# A nanobody against a cupin domain

The target is a cupin domain-containing protein from Alphaproteobacteria. Its binding site combines strands rich in aromatic side chains with the surrounding loops.

Target sequence: MTDWLKSLSYFRDNLGADGKPFFMGMAHGSMTVELYKPVGRDLQMPHAQDELYIVIAGSGTFSKAGELRPFAPGDVIFVEAGLEHRFESFSEDFETWVIFWGPKGGEPA

Starting nanobody: QVQLQESGGGLVQPGGSLRLSCAASGTISSFHEIGWYRQAPGKERELVASILFNDNTNYAESVEGRFTISRDNVKNTLYLQMNSLKPEDTAMYYCRDFWGSSWGQGTQVTVSS

The predicted pose of the binder on its target:
């Protein structure tokens, strides 16, 4: 039976395996749901798919294609496939949902 | 923190082949996206190929049809099979998970007659 509801504690309990600051706990087709909790610096590279961040906790600044914006818990951040982006600064409790979906290069507008 | 170590580079003639390897210290199948970048002297790093969690692959247009990315989840190793090599493929090659780690030393590929 496919597990269609997974708790935040389920993701948190699996976070940190192999030293990874992320855990992919749900997938369907092209879509994944991950928990992301970077430590120190966010060094990510542009991704092949469109993505959403949904901030669970913490605050800081986010850069997207050279523009910086502050973020806070509950904020939703959309990043188009292929764009340079990162959490430039973040509080120690920072934690976010990440959803990837769609074809290589993103959905047509 | 997962460690990634590149190997398999070398000197090869045009039209030749090489297979690059990237050994991971942790479970490679859990990465959403992992792949190969390259950097030629005086140029910026560019994506060469990547493989997603569901085994979908992406290739730079310049290498499509000549290079093949794959992974071995038992050996925790990512591969780049490079065929029909051209002088333009000369670069330092790096493997990287797309959530990011520090850039490593890479492995040099040199294509010259």
């Amino acid at each position: 039976m496919t597990d269609w509801l997974k708790s935040l504690s389920y993701f948190r309990d699996n976070l940190g395996a192999d030293g990874k600051p992320f855990f992919m706990g749900m997938a369907h087709g092209s879509m994944t749901v991950e928990l992301y909790k970077p430590v120190g610096r966010d060094l990510q590279m542009p991704h092949a798919q469109d993505e959403l961040y949904i901030v669970i906790a913490g605050s800081g600044t986010f850069s997207k294609a050279g523009e910086l914006r502050p973020f806070a818990p509950g904020d939703v951040i959309f990043v188009e496939a292929g764009l340079e982006h990162r959490f430039e600064s973040f509080s120690e409790d920072f934690e976010t949902w990440v959803i990837f979906w769609g074809p290589k290069g993103g959905e047509p507008a | 923190q997962v460690q990634l170590q590149e190997s398999g580079g070398g000197l090869v003639q045009p039209g030749g082949s090489l297979r690059l390897s990237c050994a991971a210290s942790g479970t490679i199948s859990s990465f959403h996206e992992i792949g190969w970048y390259r950097q030629a002297p005086g140029k910026e790093r560019e994506l060469v190929a990547s493989i997603l969690f569901n085994d979908n692959t992406n290739y730079a247009e310049s290498v499509e049809g000549r290079f093949t990315i794959s992974r071995d989840n038992v050996k925790n190793t990512l591969y780049l099979q490079m065929n029909s090599l051209k002088p333009e493929d000369t670069a330092m090659y790096y493997c990287r998970d797309f959530w990011g780690s520090s850039w490593g030393q890479g492995t040099q590929v040199t294509v010259s007659s």

Every structure and outcome here is computed, and none is measured. Numbering is sequential along each chain, with no antibody scheme. Substitutions are always in the binder, and target residues are identified as such. Each mutant is compared with the parent sequence, the best design so far.

## The binding loops across the target's strands

The first mutant is F31S+F53Y. F31 rests against target K20 and F22, and F53 against target M24, S30 and T32. Were the binder to take on both, the predicted result would be a loss of binding. No reliable pose emerges to explain why.

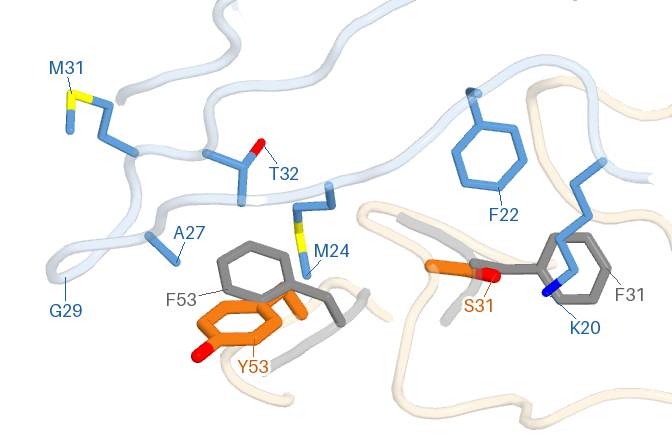
F31S and F53Y, with old side chains gray and new ones orange, near target K20, F22, M24 and T32 in blue. Throughout, dashed lines are the polar contacts of just the one model drawn; some don't hold up in repeat predictions, and the text doesn't count them.

In G26V+W99F, G26 grazes target D18, while W99 fills a pocket including target F22, Y36, Y53 and F100 and hydrogen-bonds to target E34. If the binder undergoes this change, its complex is expected to form more readily, so this becomes the parent sequence. V26 leans on target D18, and F99 keeps much of the aromatic packing without the hydrogen bond. Either could supply the gain.

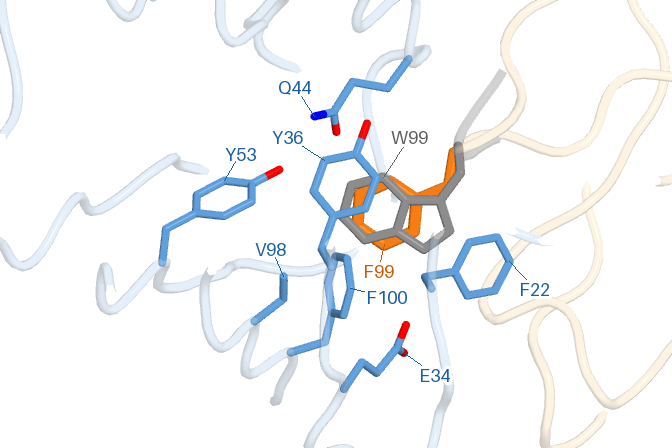
W99F among target F22, E34, Y36 and F100.

F53L+R96S+S101R replaces the ring over target M24 and T32, an arginine bonded to the target L43 backbone, and a serine brushing target R41 and L43. All told, this variant is predicted to bind far more weakly. It cannot be placed with confidence, leaving the cause open.

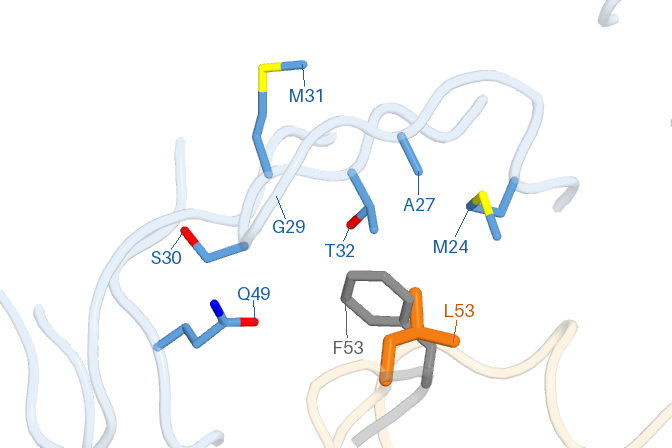
F53L near target M24, A27 and T32.

V26N+F99Q puts amides in place of the valine on target D18 and the ring in the pocket. Were the binder to adopt them, modelled binding would fall sharply. N26 hydrogen-bonds to the target D18 backbone and Q99 to target E34, but the glutamine packs only against target F22. The polar bonds probably cannot repay the lost aromatic packing.

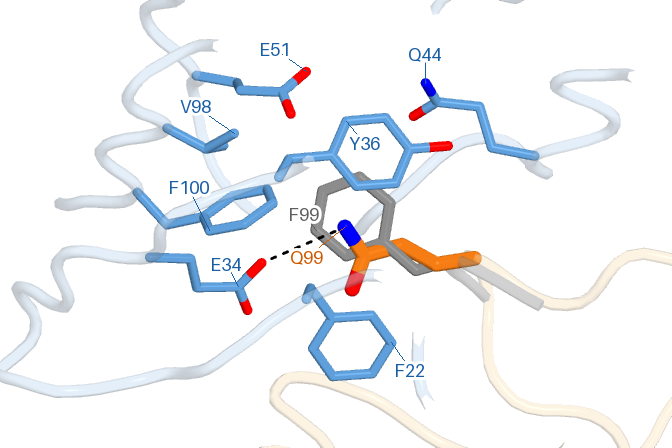
F99Q beside target F22, E34 and Y36.

F53N+N56Q+F99I alters the ring over target M24, an asparagine with no steady partner, and the pocket ring. With these, the complex is predicted to form much less readily. No dependable pose results, though removing both rings is a plausible cause.

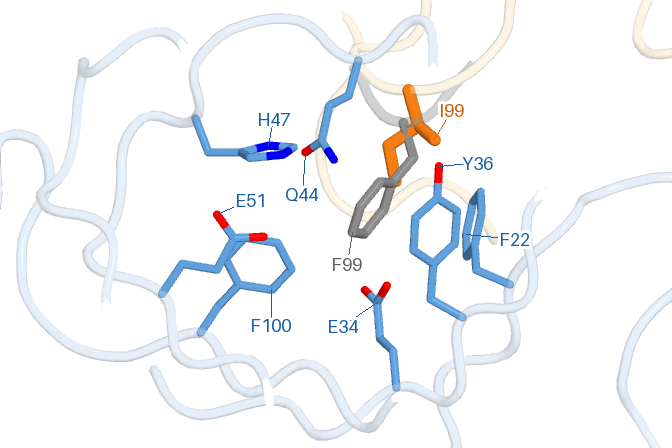
F99I near target F22, Y36 and H47.

In S30I+F53Y, the serine skims target K20, F22 and M24, and the phenylalanine covers target M24 and T32. Overall, the variant is computed to bind more weakly. I30 meets target K20 and the new hydroxyl reaches the target G29 backbone, while binder T57 loses its backbone bond to target K104. These contacts do not clearly explain the decline.

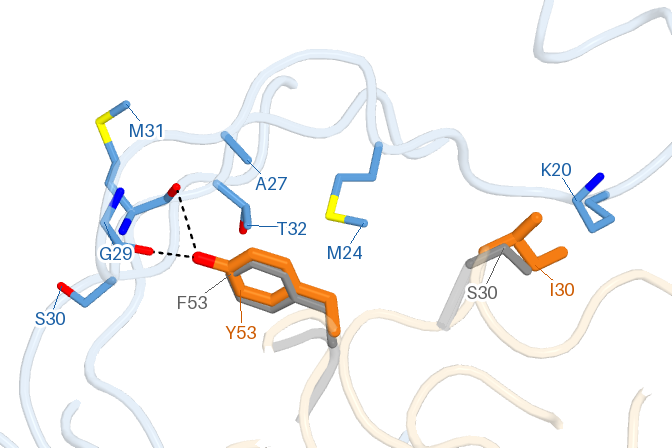
S30I and F53Y with target K20, M24, G29 and T32.

F31V+L52F changes residues lying against target K20 and Q49, respectively. Were the binder to carry both, a large loss of binding would be expected. V31 shifts to target F22, and F52 reaches target A48, Q49 and K104. Binder H32 lets go of target E34, so a disturbed CDR1 may contribute.

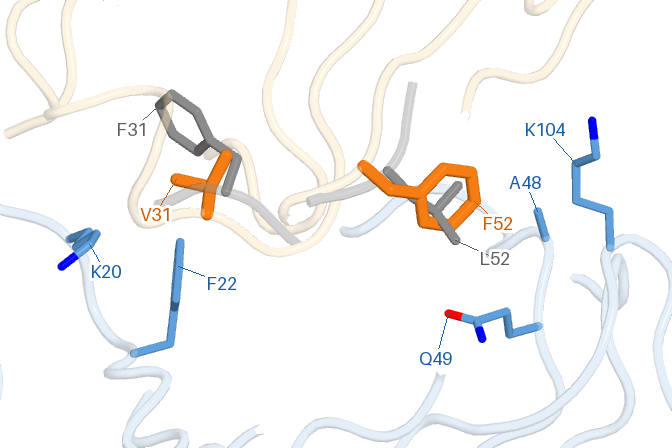
F31V and L52F with target K20, F22, Q49 and K104.

## CDR3 and the loop around target M45

S30W+R96K+F98W replaces the lightly engaged serine and two residues resting on target M45, with R96 bonded to the target backbone at L43 and F98 at M45. If the binder takes these on, its modelled complex forms far less readily. The pose is too uncertain to assign a cause.

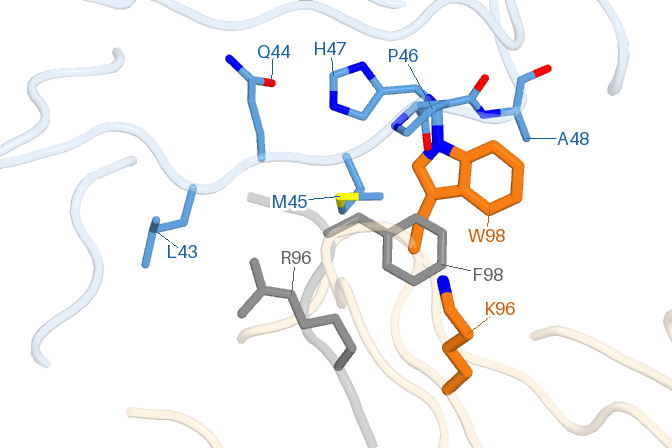
R96K and F98W along target L43, M45 and H47.

In F31L+N58S+F99A, F31 contacts target K20, N58 grazes target A48 and K104, and F99 occupies the pocket. All told, predicted binding is much weaker. There is no trustworthy pose, but alanine would presumably leave the pocket largely empty.

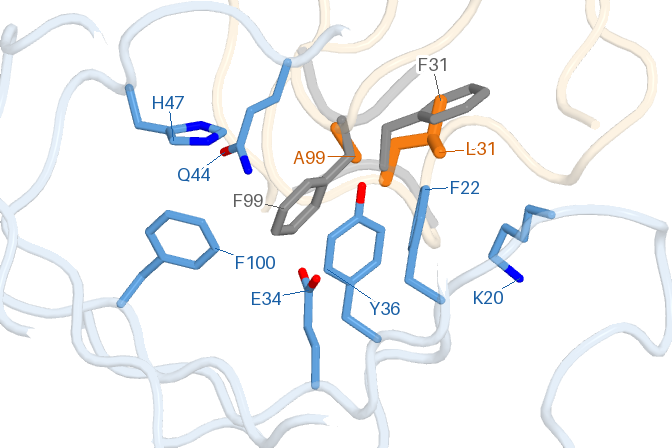
F31L and F99A near target K20, F22, Y36 and F100.

L52F+F98H exchanges the leucine on target Q49 and the phenylalanine on target M45. Were the binder to accept both, predicted binding would improve, and this becomes the parent sequence. F52 makes only glancing contact. H98 leaves target M45 for target F22, E34 and F100, hydrogen-bonding to the glutamate as binder H32 releases it. An imidazole plausibly suits an acid flanked by aromatics, although its effect is not isolated.

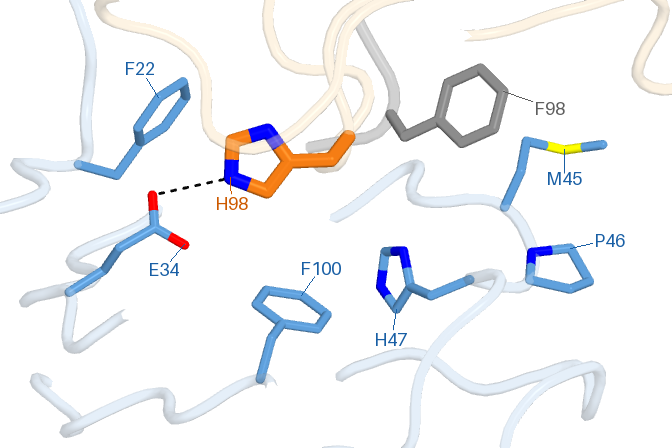
F98H with target F22, E34, M45 and F100.

F52L+F99W restores two starting residues, where F52 brushes target A48 and Q49 and F99 sits against target F22, Y36, Q44 and V98. If the binder reverts, its complex is expected to form less readily. L52 regains target Q49 and W99 reaches target Y53 and E34, but binder D97 and H98 come away from target F22. The larger ring may crowd its neighbours.

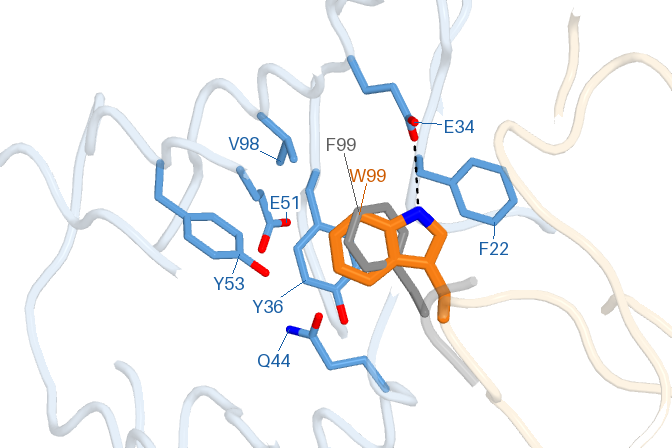
F99W among target F22, E34, Y36 and Y53.

## The rim and the central pocket

In N56D+N58Q+R96Y, N56 has no steady partner, N58 touches target K104, and R96 holds target L43 and M45. Taken together, the variant is predicted to bind more strongly and becomes the parent sequence. D56 forms a salt bridge with target K104, against which Q58 and F52 also lie. Y96 makes no lasting contact, but binder W103 now bonds to the target L43 backbone, and binder Q1 to that of target G19. Charge pairing is a likely contributor, though it is not tested alone.

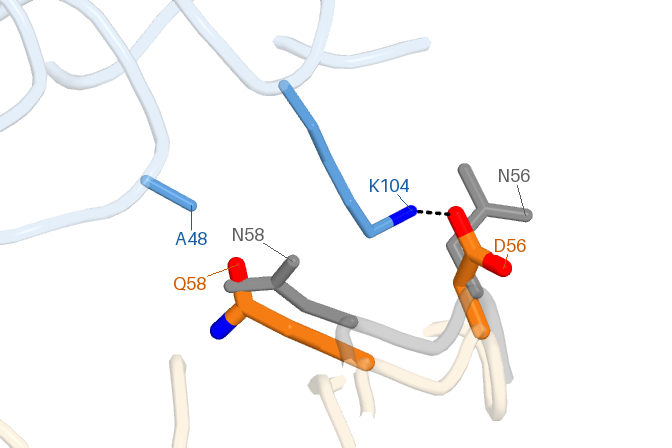
N56D and N58Q beside target A48 and K104.

T27I+E33Q+D97Y changes a threonine skimming target D18 and K20, a glutamate grazing target H47, and an aspartate on target F22. Were the binder to take these on, modelled binding would drop steeply. I27 gains a backbone bond to target K20, Q33 bonds to the target A48 backbone, and Y97 stays on target F22. However, F99 loses its backbone bond to target Q44 and H98 its packing against target E34, suggesting that CDR3 sits less well.

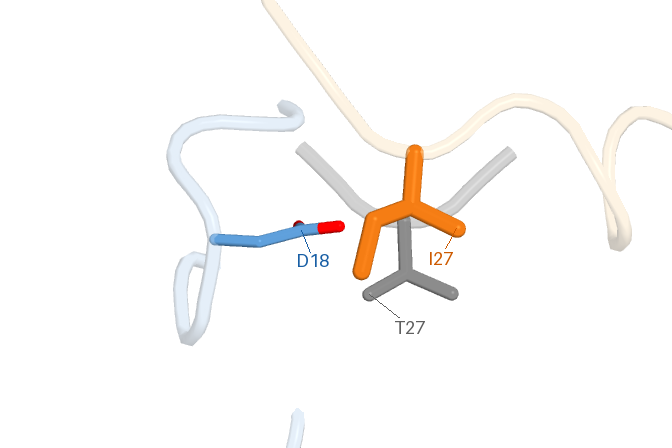
T27I next to target D18.

In N54D+Q58E+F99L, N54 brushes target G29, Q58 lies on target K104, and F99 fills the pocket. After this change, the complex is predicted to form less readily. D54 and E58 merely keep the old contacts, while L99 retains target F22 and Y36 but loses target Q44 and V98. Leucine probably fills the space less completely.

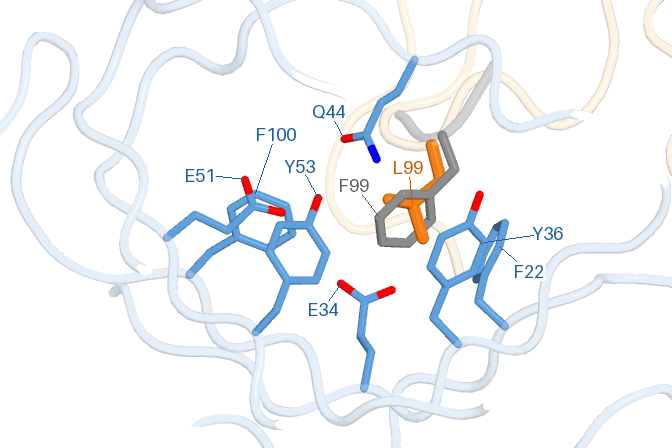
F99L near target F22, Y36 and Q44.

F53H+H98K replaces the ring on target M24, A27 and T32 and the histidine bonded to target E34. All told, this variant is computed to bind far more weakly. H53 bonds to the target G29 backbone but leaves target A27. K98 loses target F22 and E34 and forms no salt bridge, suggesting that positive charge cannot stand in for the ring.

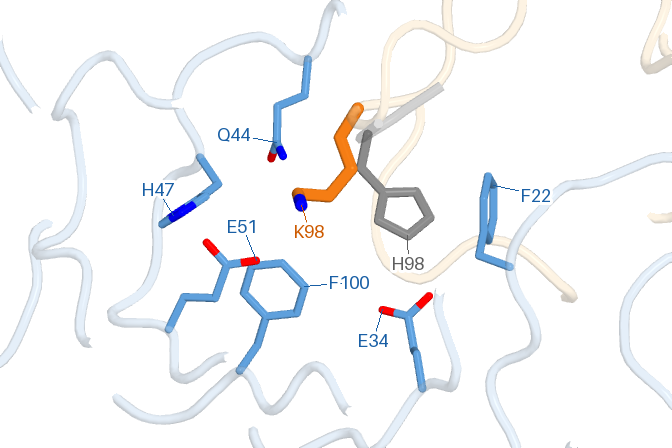
H98K with target F22, E34, H47 and F100.

E33N+F99Y alters the glutamate just touching target H47 and the pocket phenylalanine. Were the binder to adopt both, the expected loss of binding would be large. N33 has no steady contact, and Y99 bonds to target E34 but gives up target V98 and the backbone bond to target Q44. Accommodating the hydroxyl may displace the ring.

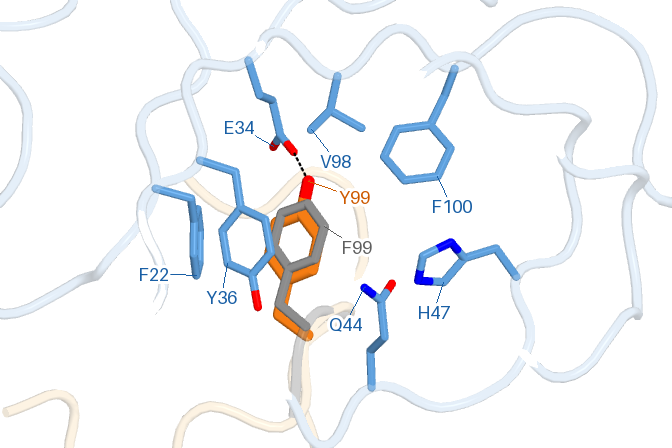
F99Y among target F22, E34, Q44 and V98.

F52Y+F53Y adds hydroxyls to the ring on target A48 and K104 and the ring on target M24, A27 and T32. If the binder undergoes both, its complex is predicted to form about as readily, and the parent sequence stays. Binder Y52 loses target A48 while binder Y53 gains a bond to the target G29 backbone, changes that may be small or may cancel.

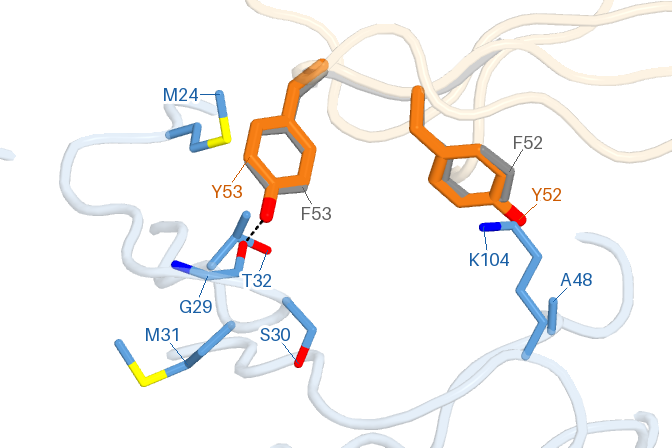
F52Y and F53Y with target M24, G29, A48 and K104.

## The whole interface

The best design carries G26V+L52F+N56D+N58Q+R96Y+F98H+W99F. It has a confidently modelled interface and is predicted to bind far better than the starting nanobody.

Final sequence: QVQLQESGGGLVQPGGSLRLSCAASVTISSFHEIGWYRQAPGKERELVASIFFNDDTQYAESVEGRFTISRDNVKNTLYLQMNSLKPEDTAMYYCYDHFGSSWGQGTQVTVSS

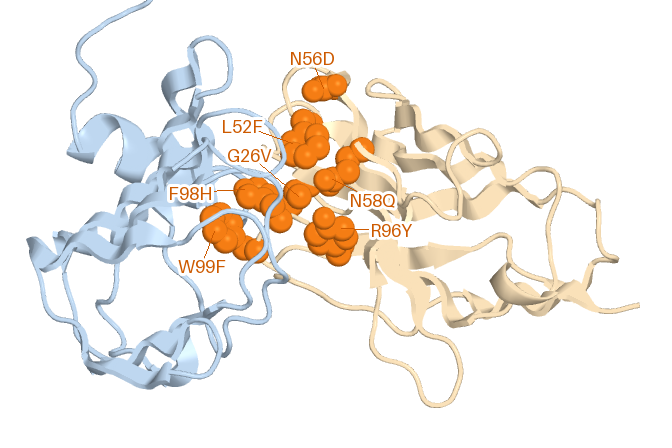
The final complex, with the target pale blue, the binder pale orange and the substituted side chains as orange spheres.

Every mutant combines substitutions, so preferences at single positions are inferences. At the centre, the predictions favor phenylalanine at binder position 99, against target F22 and Y36, beside a histidine at 98 that both packs and hydrogen-bonds to target E34. Around them, they favor aromatic rings at 31, 52 and 53, valine at 26 against target D18, and an acid at 56 facing target K104. Binder H32, Y37 and W103 also support the interface but are never varied.

The predictions argue against mutants that make position 99 smaller, larger or more polar, put lysine at 98, or remove the phenyl ring at 31 or 53. On this target, a new hydrogen bond seldom appears to compensate for disturbed aromatic packing.